Biochemist: The target is a PPOX class F420-dependent oxidoreductase from Chloroflexota: MANTSAFAALEAHQYINLATFRKTGAAVPTPVWFALEGDCLYILTIHDSGKVKRIRNNPQVTMVPSDSRGSELAGTPTLSGNATIVPFDKQGPGHRALRAKYGWMYSAFGLIWQVRRLTPVIIEVRP

The starting design is a 92-residue minibinder: SSSLEKKAEKYAKENLEDVAQLMFDLSKGFDVTDDEETKKKFRKVLFKLLKDSMLKRNEESGEPSEEIVKEVLKKIAKGMLDLLYIYKALLN

The predicted pose of the binder on its target:
């Protein structure tokens, strides 16, 4: 399946460093799982995370392929986008795309979050 | 994916709560220390306990086979390390 989105360069990678920005303009990179659906990129996070607070103040983000520890892969592009915070929706495109990409590990992760009483939200990134 | 990988995936999906509980128990070891040598020892002990538990179920029921157990543990080991780093990044 060919991905024609602006984020197609990210599709083959398991992780990205999502950079969000403090009011000062300083970048805060965090490694995340992500999945593509249509023209958007979706990230699962929690509602009171630092990245959610930063996105609500400044929706501009950058994305670079990385390992799970946030070490960026050499020779890969930095992509930019505008992020919005949307409610977690089991029938939404973000949940579907993440489940399709990460499989049962994503489902197990969700059960761990329920045990720890974390409230999920979705970051939706558009070009 | 191979026939073994598909069988391991099926087993994990059918036993998702048990797998999630084992992953949760592993995550506690990651939270207790920043010392990498201690983390390695902790992970080795936990993976041995997981393997023994799954093989005990196999002895009682004939399912899953040892090959399926090894494949599930391989995927848990890889995914769990990644998931712990992604989980630790959630608050930032």
């Amino acid at each position: 399946m060919a991905n024609t989105s602006a984020f197609a360069a990210l599709e083959a990678h398991q992780y990205i460093n999502l950079a969000t920005f403090r009011k000062t303009g300083a970048a805060v990179p965090t490694p995340v799982w992500f999945a593509l659906e249509g023209d958007c990129l979706y990230i699962l996070t929690i509602h009171d995370s630092g990245k959610v607070k930063r996105i609500r103040n400044n929706p501009q983000v950058t994305m670079v392929p990385s390992d799970s520890r946030g070490s960026e892969l050499a020779g890969t592009p930095t992509l930019s986008g505008n992020a919005t915070i949307v409610p977690f929706d089991k029938q939404g495109p973000g949940h579907r795309a993440l489940r399709a990409k990460y499989g049962w590990m994503y489902s197990a992760f969700g059960l761990i979050w329920q045990v720890r009483r974390l409230t999920p939200v979705i970051i939706e990134v558009r070009p | 994916s191979s026939s073994l990988e598909k069988k391991a995936e099926k087993y994990a999906k059918e036993n998702l709560e048990d797998v999630a509980q084992l992953m949760f128990d592993l995550s506690k070891g990651f939270d207790v220390t920043d010392d990498e040598e201690t983390k390695k020892k902790f992970r080795k002990v936990l993976f041995k306990l997981l393997k023994d538990s799954m093989l005990k179920r196999n002895e009682e029921s004939g399912e899953p086979s040892e090959e399926i157990v090894k494949e599930v543990l391989k995927k848990i080991a890889k995914g769990m390390l990644d998931l712990l780093y992604i989980y630790k990044a959630l608050l930032n």

How does it sit?

Structural biologist: Its first helix lies along the target's helical stretch from Trp104 to Arg116. On its third helix, Asp82 hydrogen-bonds to target Tyr15 and Ser68, while Leu83, Ile86 and Leu90 cover a surface including target Trp33, Phe109 and Trp113. All structures and binding effects here are computed, and none has been measured.

Biochemist: What happens with the binder mutations F42M, L49E and L91K?

Structural biologist: Phe42 and Leu49, in helix 2, have no stable target contacts, while Leu91 meets target Ile46 and Gly50. The trio is expected to enhance affinity greatly and gives the new working design. The binder shifts, with Met42 against target Leu111 and Ile112, Glu49 against Trp104, and Lys91 keeping the leucine's contacts. Engaging helix 2 probably helps, though no single mutation can be credited.

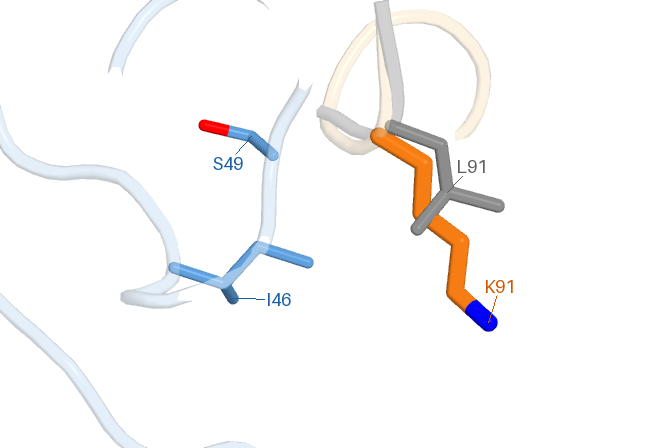
L91K near target Ile46 and Ser49, with the old side chain gray, the new one orange and target residues blue. The close-ups each come from a single predicted structure, whose polar contacts are dashed; the text follows the consensus of the predictions, so the two can differ.

Biochemist: And D35K, V45Y and N92E?

Structural biologist: Asp35 grazes target Val115, Val45 rests on Trp104, and Asn92 makes backbone hydrogen bonds with Gly50 and Lys51. This variant is far inferior by the score. The binder moves, and neither Lys35 nor Tyr45 holds a target contact. Tyrosine may be too bulky there.

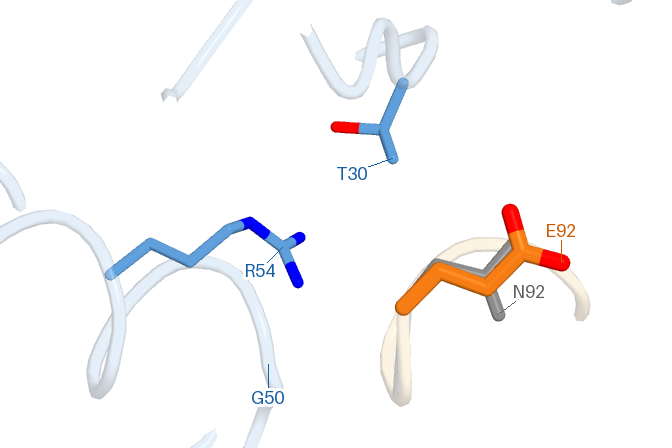
N92E with target Thr30, Gly50 and Arg54.

Biochemist: What about M42K, L83I and L90F?

Structural biologist: Met42 touches target Leu111 and Ile112; Leu83 meets Trp33, Met105 and Phe109; Leu90 sits against Ile46, Phe109 and Trp113. The set is predicted to impair binding severely. No reliable pose emerges, so contacts cannot explain why.

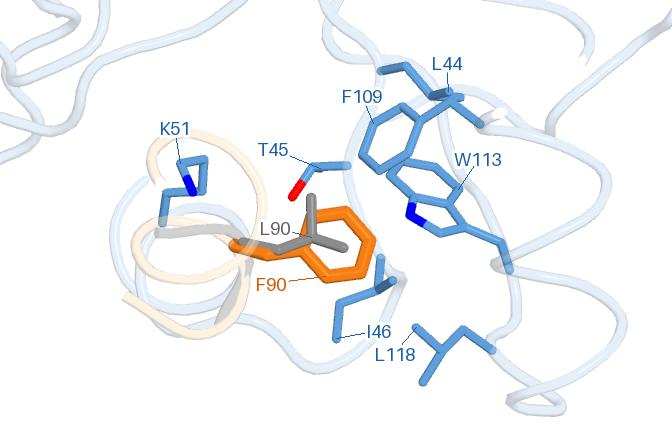
L90F among target Ile46, Phe109 and Trp113.

Biochemist: How do F30A and E49K fare?

Structural biologist: Phe30, in helix 1, contacts target Ile112 and Arg116, and Glu49 lies against Trp104. The pair is expected to reduce affinity. Both positions lose those contacts as the binder shifts, and either loss could matter.

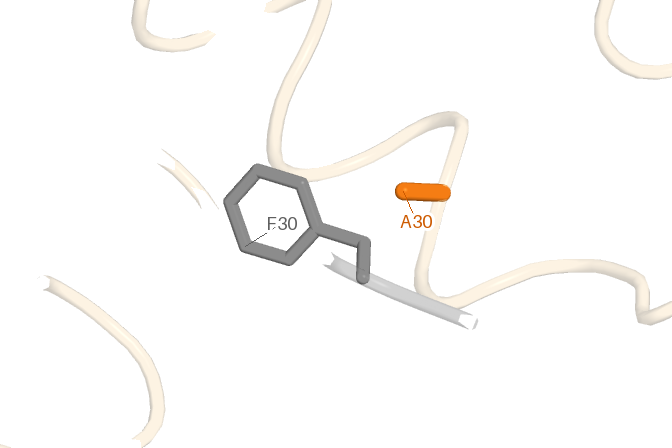
F30A, with the old binder overlaid on the new pose.

Biochemist: And D31G with L83I?

Structural biologist: Loop residue Asp31 brushes target Arg116, and Leu83 meets Trp33, Met105 and Phe109. These mutations are predicted to improve binding, and both join the working design. Their partners stay the same, while binder Val45 gains target Ser107. A more flexible loop or isoleucine's branching might ease the fit.

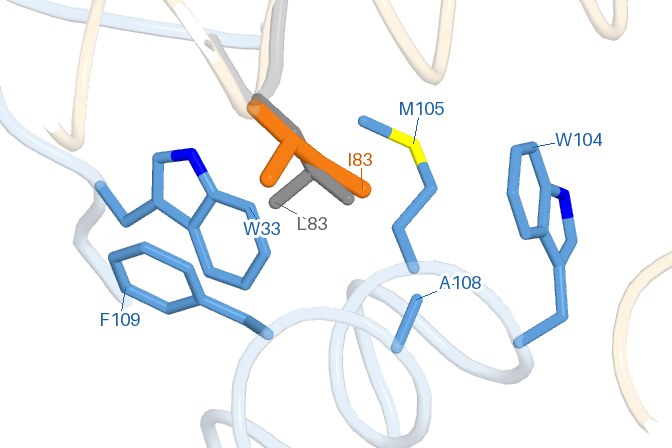
L83I beside target Trp33, Met105 and Phe109.

Biochemist: What do M42F, D82M and A89M do?

Structural biologist: Met42 touches target Ala108, Leu111 and Ile112, Asp82 bonds to Tyr15 and Ser68, and Ala89 meets Pro31 and Lys51. By the score, the result is far inferior, with no trustworthy pose. Methionine cannot reproduce aspartate's hydrogen bonds, which is one possible cause.

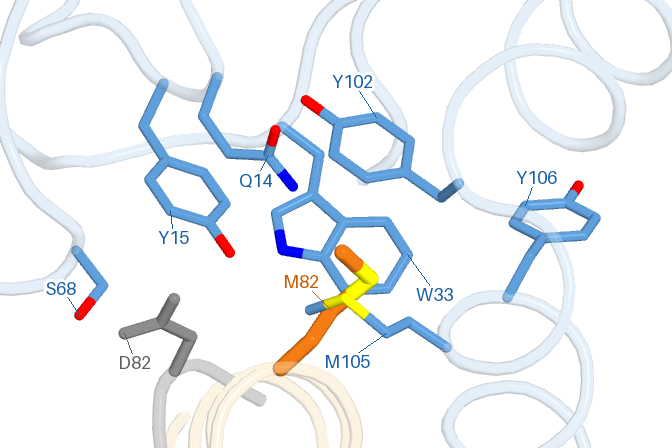
D82M overlaid on the earlier pose, near target Tyr15, Trp33 and Ser68.

Biochemist: What about E49I alone?

Structural biologist: Glu49 lies against target Trp104, and replacing it is expected to reduce affinity. Ile49 still reaches that ring, but binder Val45 loses target Trp104 and Ser107, and Met42 loses Ala108. Glutamate's long, flexible side chain may seat helix 2 better.

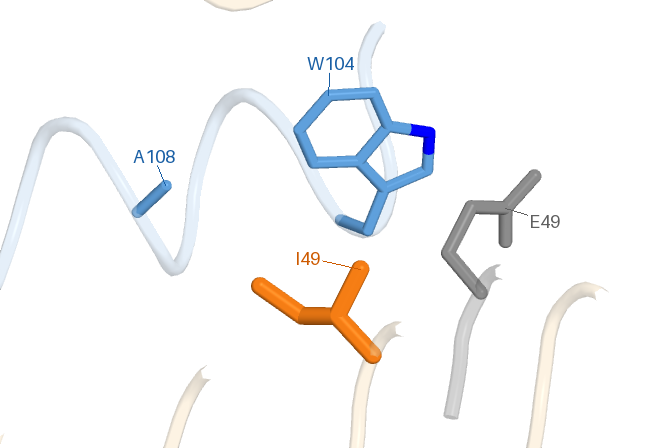
E49I with target Trp104 and Ala108.

Biochemist: And the trial with F30L, V32T and L90R?

Structural biologist: Binder Phe30 and Val32 touch target Ile112 and Val115 respectively, and Leu90 nestles against Ile46, Phe109 and Trp113. The combination is predicted to impair binding greatly. Its placement is uncertain, but arginine's charge would plausibly be costly in that hydrophobic site.

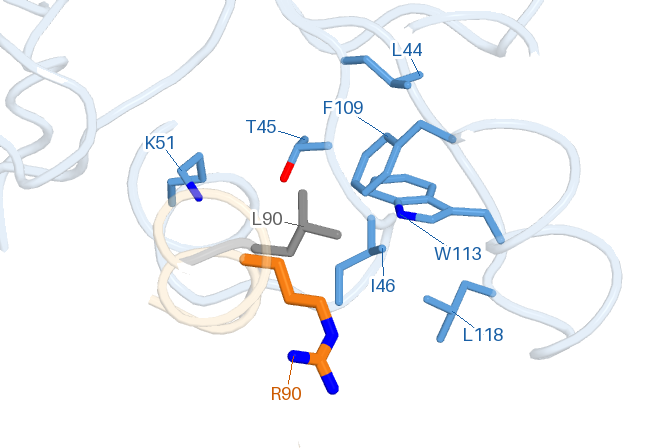
L90R among target Ile46, Phe109 and Trp113.

Biochemist: How does D35F compare?

Structural biologist: Asp35, in a loop, only skims target Val115. The mutation is inferior by the score. Phe35 finds no lasting partner, and binder Thr38, Lys41 and Met42 lose target Val115, Leu111 and Ala108 respectively, suggesting that helix 2 is disturbed.

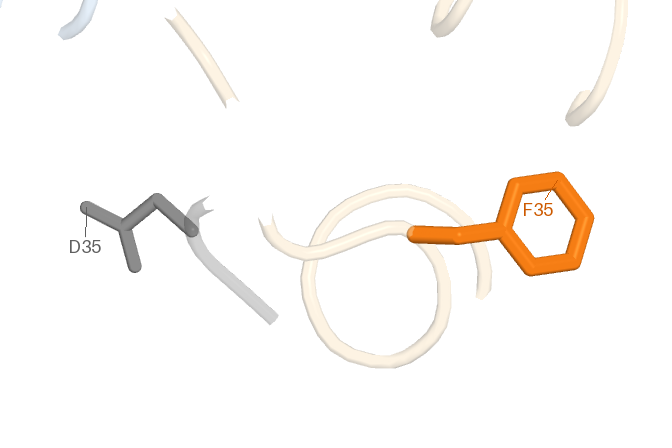
D35F, with the old binder overlaid on the new pose.

Biochemist: And V45E?

Structural biologist: Val45 sits against target Trp104 and Ser107. Glutamate is expected to reduce affinity sharply. It merely grazes Ser107, probably because a charged group is a poor substitute for valine's nonpolar contact with the ring.

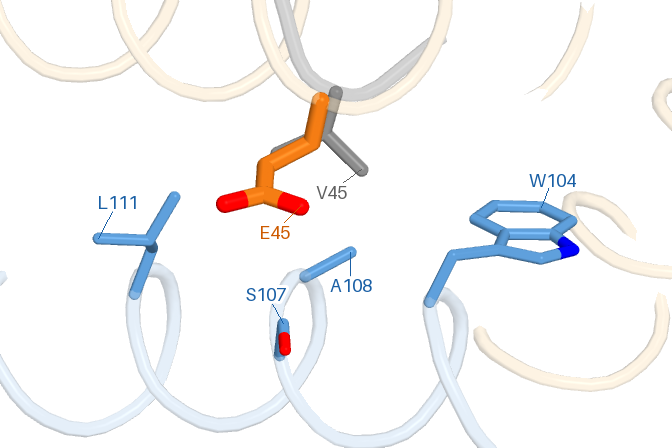
V45E near target Trp104, Ser107 and Ala108.

Biochemist: What does G79L do?

Structural biologist: Gly79, in helix 3, lightly touches target Trp104 and Met105. Leucine is predicted to impair binding severely. It presses against both, but binder Leu46 loses target Trp104. Glycine may leave room that the ring needs, so added contact need not help.

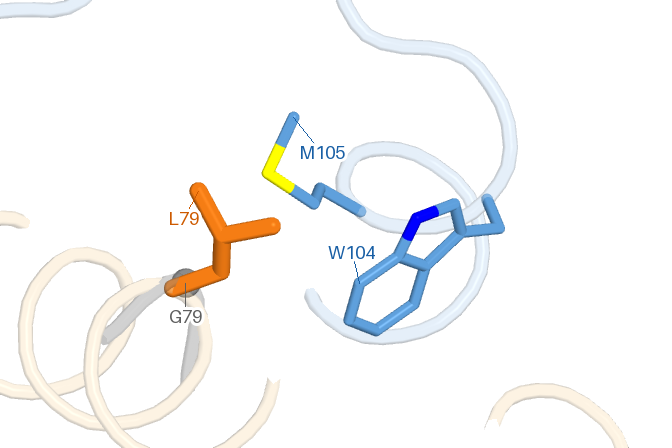
G79L with target Trp104 and Met105.

Biochemist: What about M42D with I83A?

Structural biologist: Met42 covers target Ala108, Leu111 and Ile112, and Ile83 covers Trp33, Met105 and Phe109. The pair is far inferior by the score and yields no dependable pose. Burying a charge, leaving a cavity or both could be responsible.

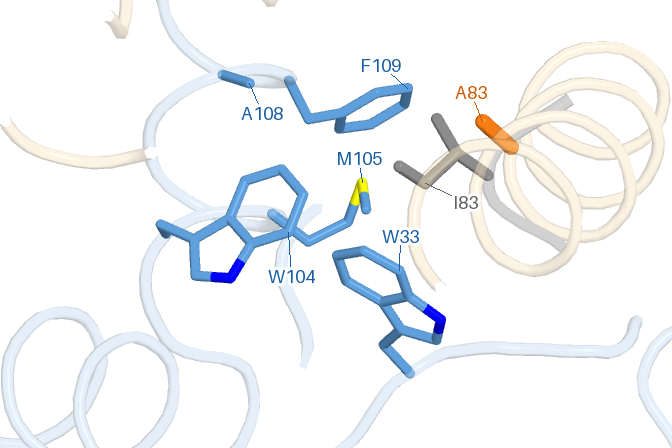
I83A beside target Trp33, Met105 and Phe109.

Biochemist: And V45D?

Structural biologist: Val45 again starts against target Trp104 and Ser107. Aspartate is expected to reduce affinity greatly. Like glutamate, it keeps only a glancing contact with Ser107, suggesting that this spot disfavors acids of either length.

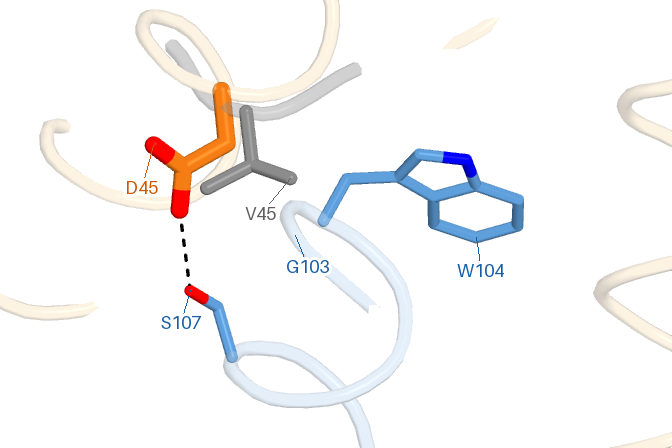
V45D near target Gly103, Trp104 and Ser107, with the old binder overlaid on the new pose.

Biochemist: How about F30W and V45F?

Structural biologist: Phe30 touches target Ile112, and Val45 touches Trp104 and Ser107. Together the mutations are predicted to impair binding substantially. Both keep their partners, and Trp30 adds a backbone bond to target Arg116 while Phe45 adds Ala108. However, binder Met42 loses target Ala108 and Leu111, and Thr38 loses Val115. The larger rings may displace their neighbors.

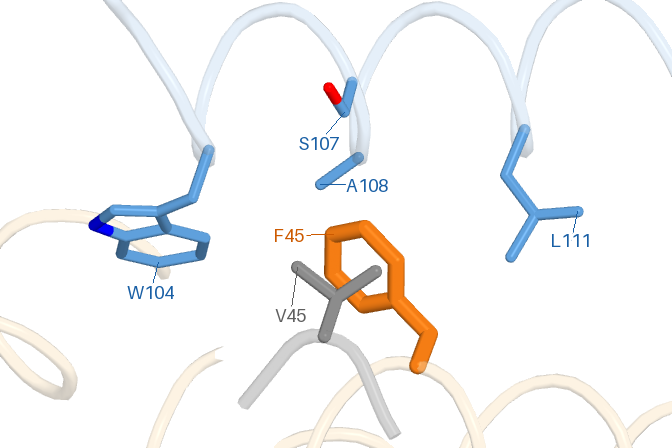
V45F with target Trp104, Ser107 and Ala108.

Biochemist: And M42F with N92Q?

Structural biologist: Met42 meets target Ala108, Leu111 and Ile112, and Asn92's backbone bonds to Gly50 and Lys51. This variant is inferior by the score. Those partners remain and Gln92 adds a backbone bond to target Arg54, but binder Thr38 loses target Val115. A rigid ring may fit less well than methionine, though the trial doesn't isolate that.

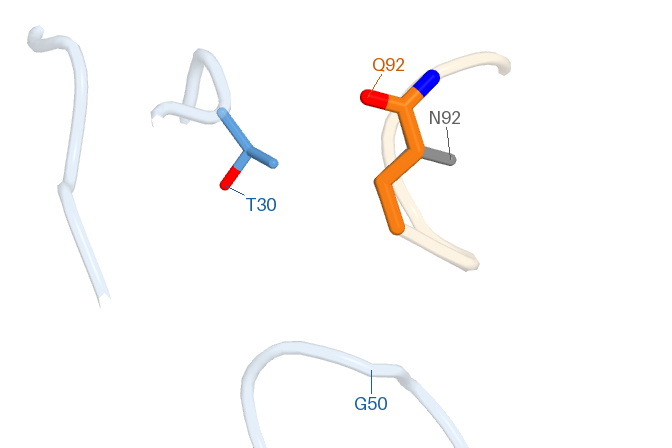
N92Q near target Thr30 and Gly50.

Biochemist: What happens with D34Y?

Structural biologist: Asp34, in the loop before helix 2, has no persistent target contact. Tyrosine is expected to enhance affinity greatly and enters the working design. It lies against target Ile112 and Val115, and binder Thr38 gains target Leu111, although Met80 loses Trp104. The ring probably covers hydrophobic surface that aspartate could not use.

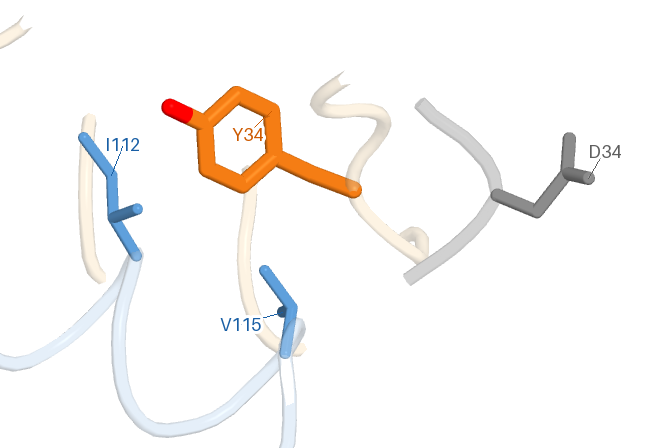
D34Y with target Ile112 and Val115, the old binder overlaid on the new pose.

Biochemist: And E49D, L84A and K91Q?

Structural biologist: Glu49 rests on target Trp104, Leu84 brushes Ile112, and Lys91 bonds to Gly50 through the backbone. The set is predicted to impair binding markedly. Asp49 retains target Trp104, Ala84 loses contact, and Gln91 adds target Ile46. Helix 3 gains contacts, but binder Thr38, Met42 and Leu46 each lose a partner, so poorer seating of helix 2 may be the cause.

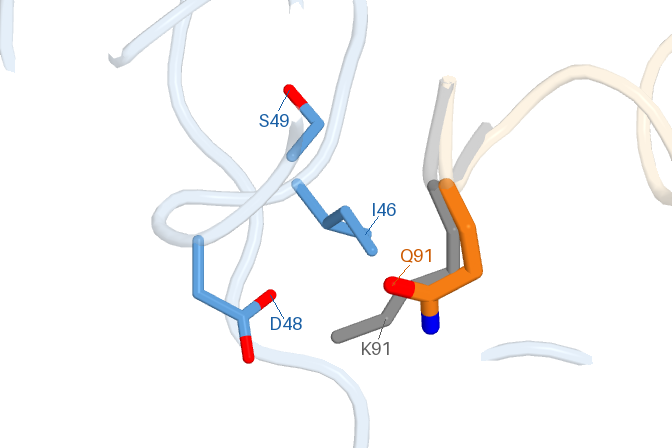
K91Q near target Ile46, Asp48 and Ser49.

Biochemist: Which design ranks best overall?

Structural biologist: The one carrying D31G, D34Y, F42M, L49E, L83I and L91K. It is far superior to the start by the score, and its interface is confidently predicted.

Its sequence is: SSSLEKKAEKYAKENLEDVAQLMFDLSKGFGVTYDEETKKKMRKVLFKELKDSMLKRNEESGEPSEEIVKEVLKKIAKGMLDILYIYKALKN

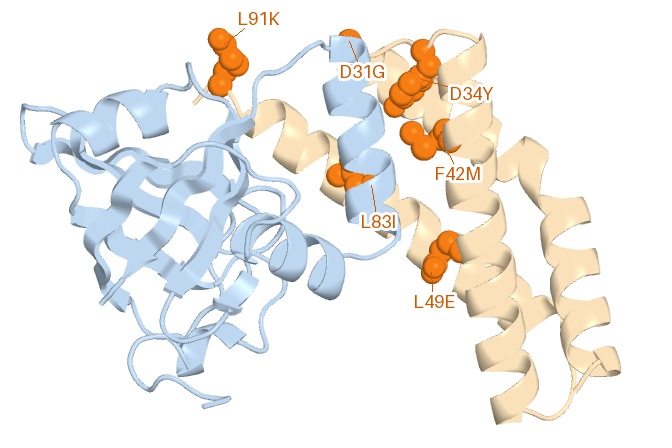
The final complex, with the target pale blue, the binder pale orange and side chains that differ from the start as orange spheres.

Biochemist: What does this target want from a binder?

Structural biologist: The predictions favor helices 2 and 3 gripping the target's hydrophobic stretch from Trp104 to Val115. On the binder, that means aromatic Tyr34, flexible nonpolar Met42, compact Val45 and long Glu49, with Gly79 apparently leaving room for target Trp104. Aliphatic Ile83, Ile86 and Leu90 cover the surface around target Phe109. Binder Asp82 and Tyr87 and the tail's backbone supply hydrogen bonds, though their separate contributions are untested.

The predictions disfavor acids at binder position 45, isoleucine at 49, leucine at 79 and phenylalanine at 35. Less certainly, because the mutations come in groups, they also disfavor rings at 45, charges at 42 or 90, and replacing Asp82. New contacts tend not to pay when they cost helix 2 its existing ones.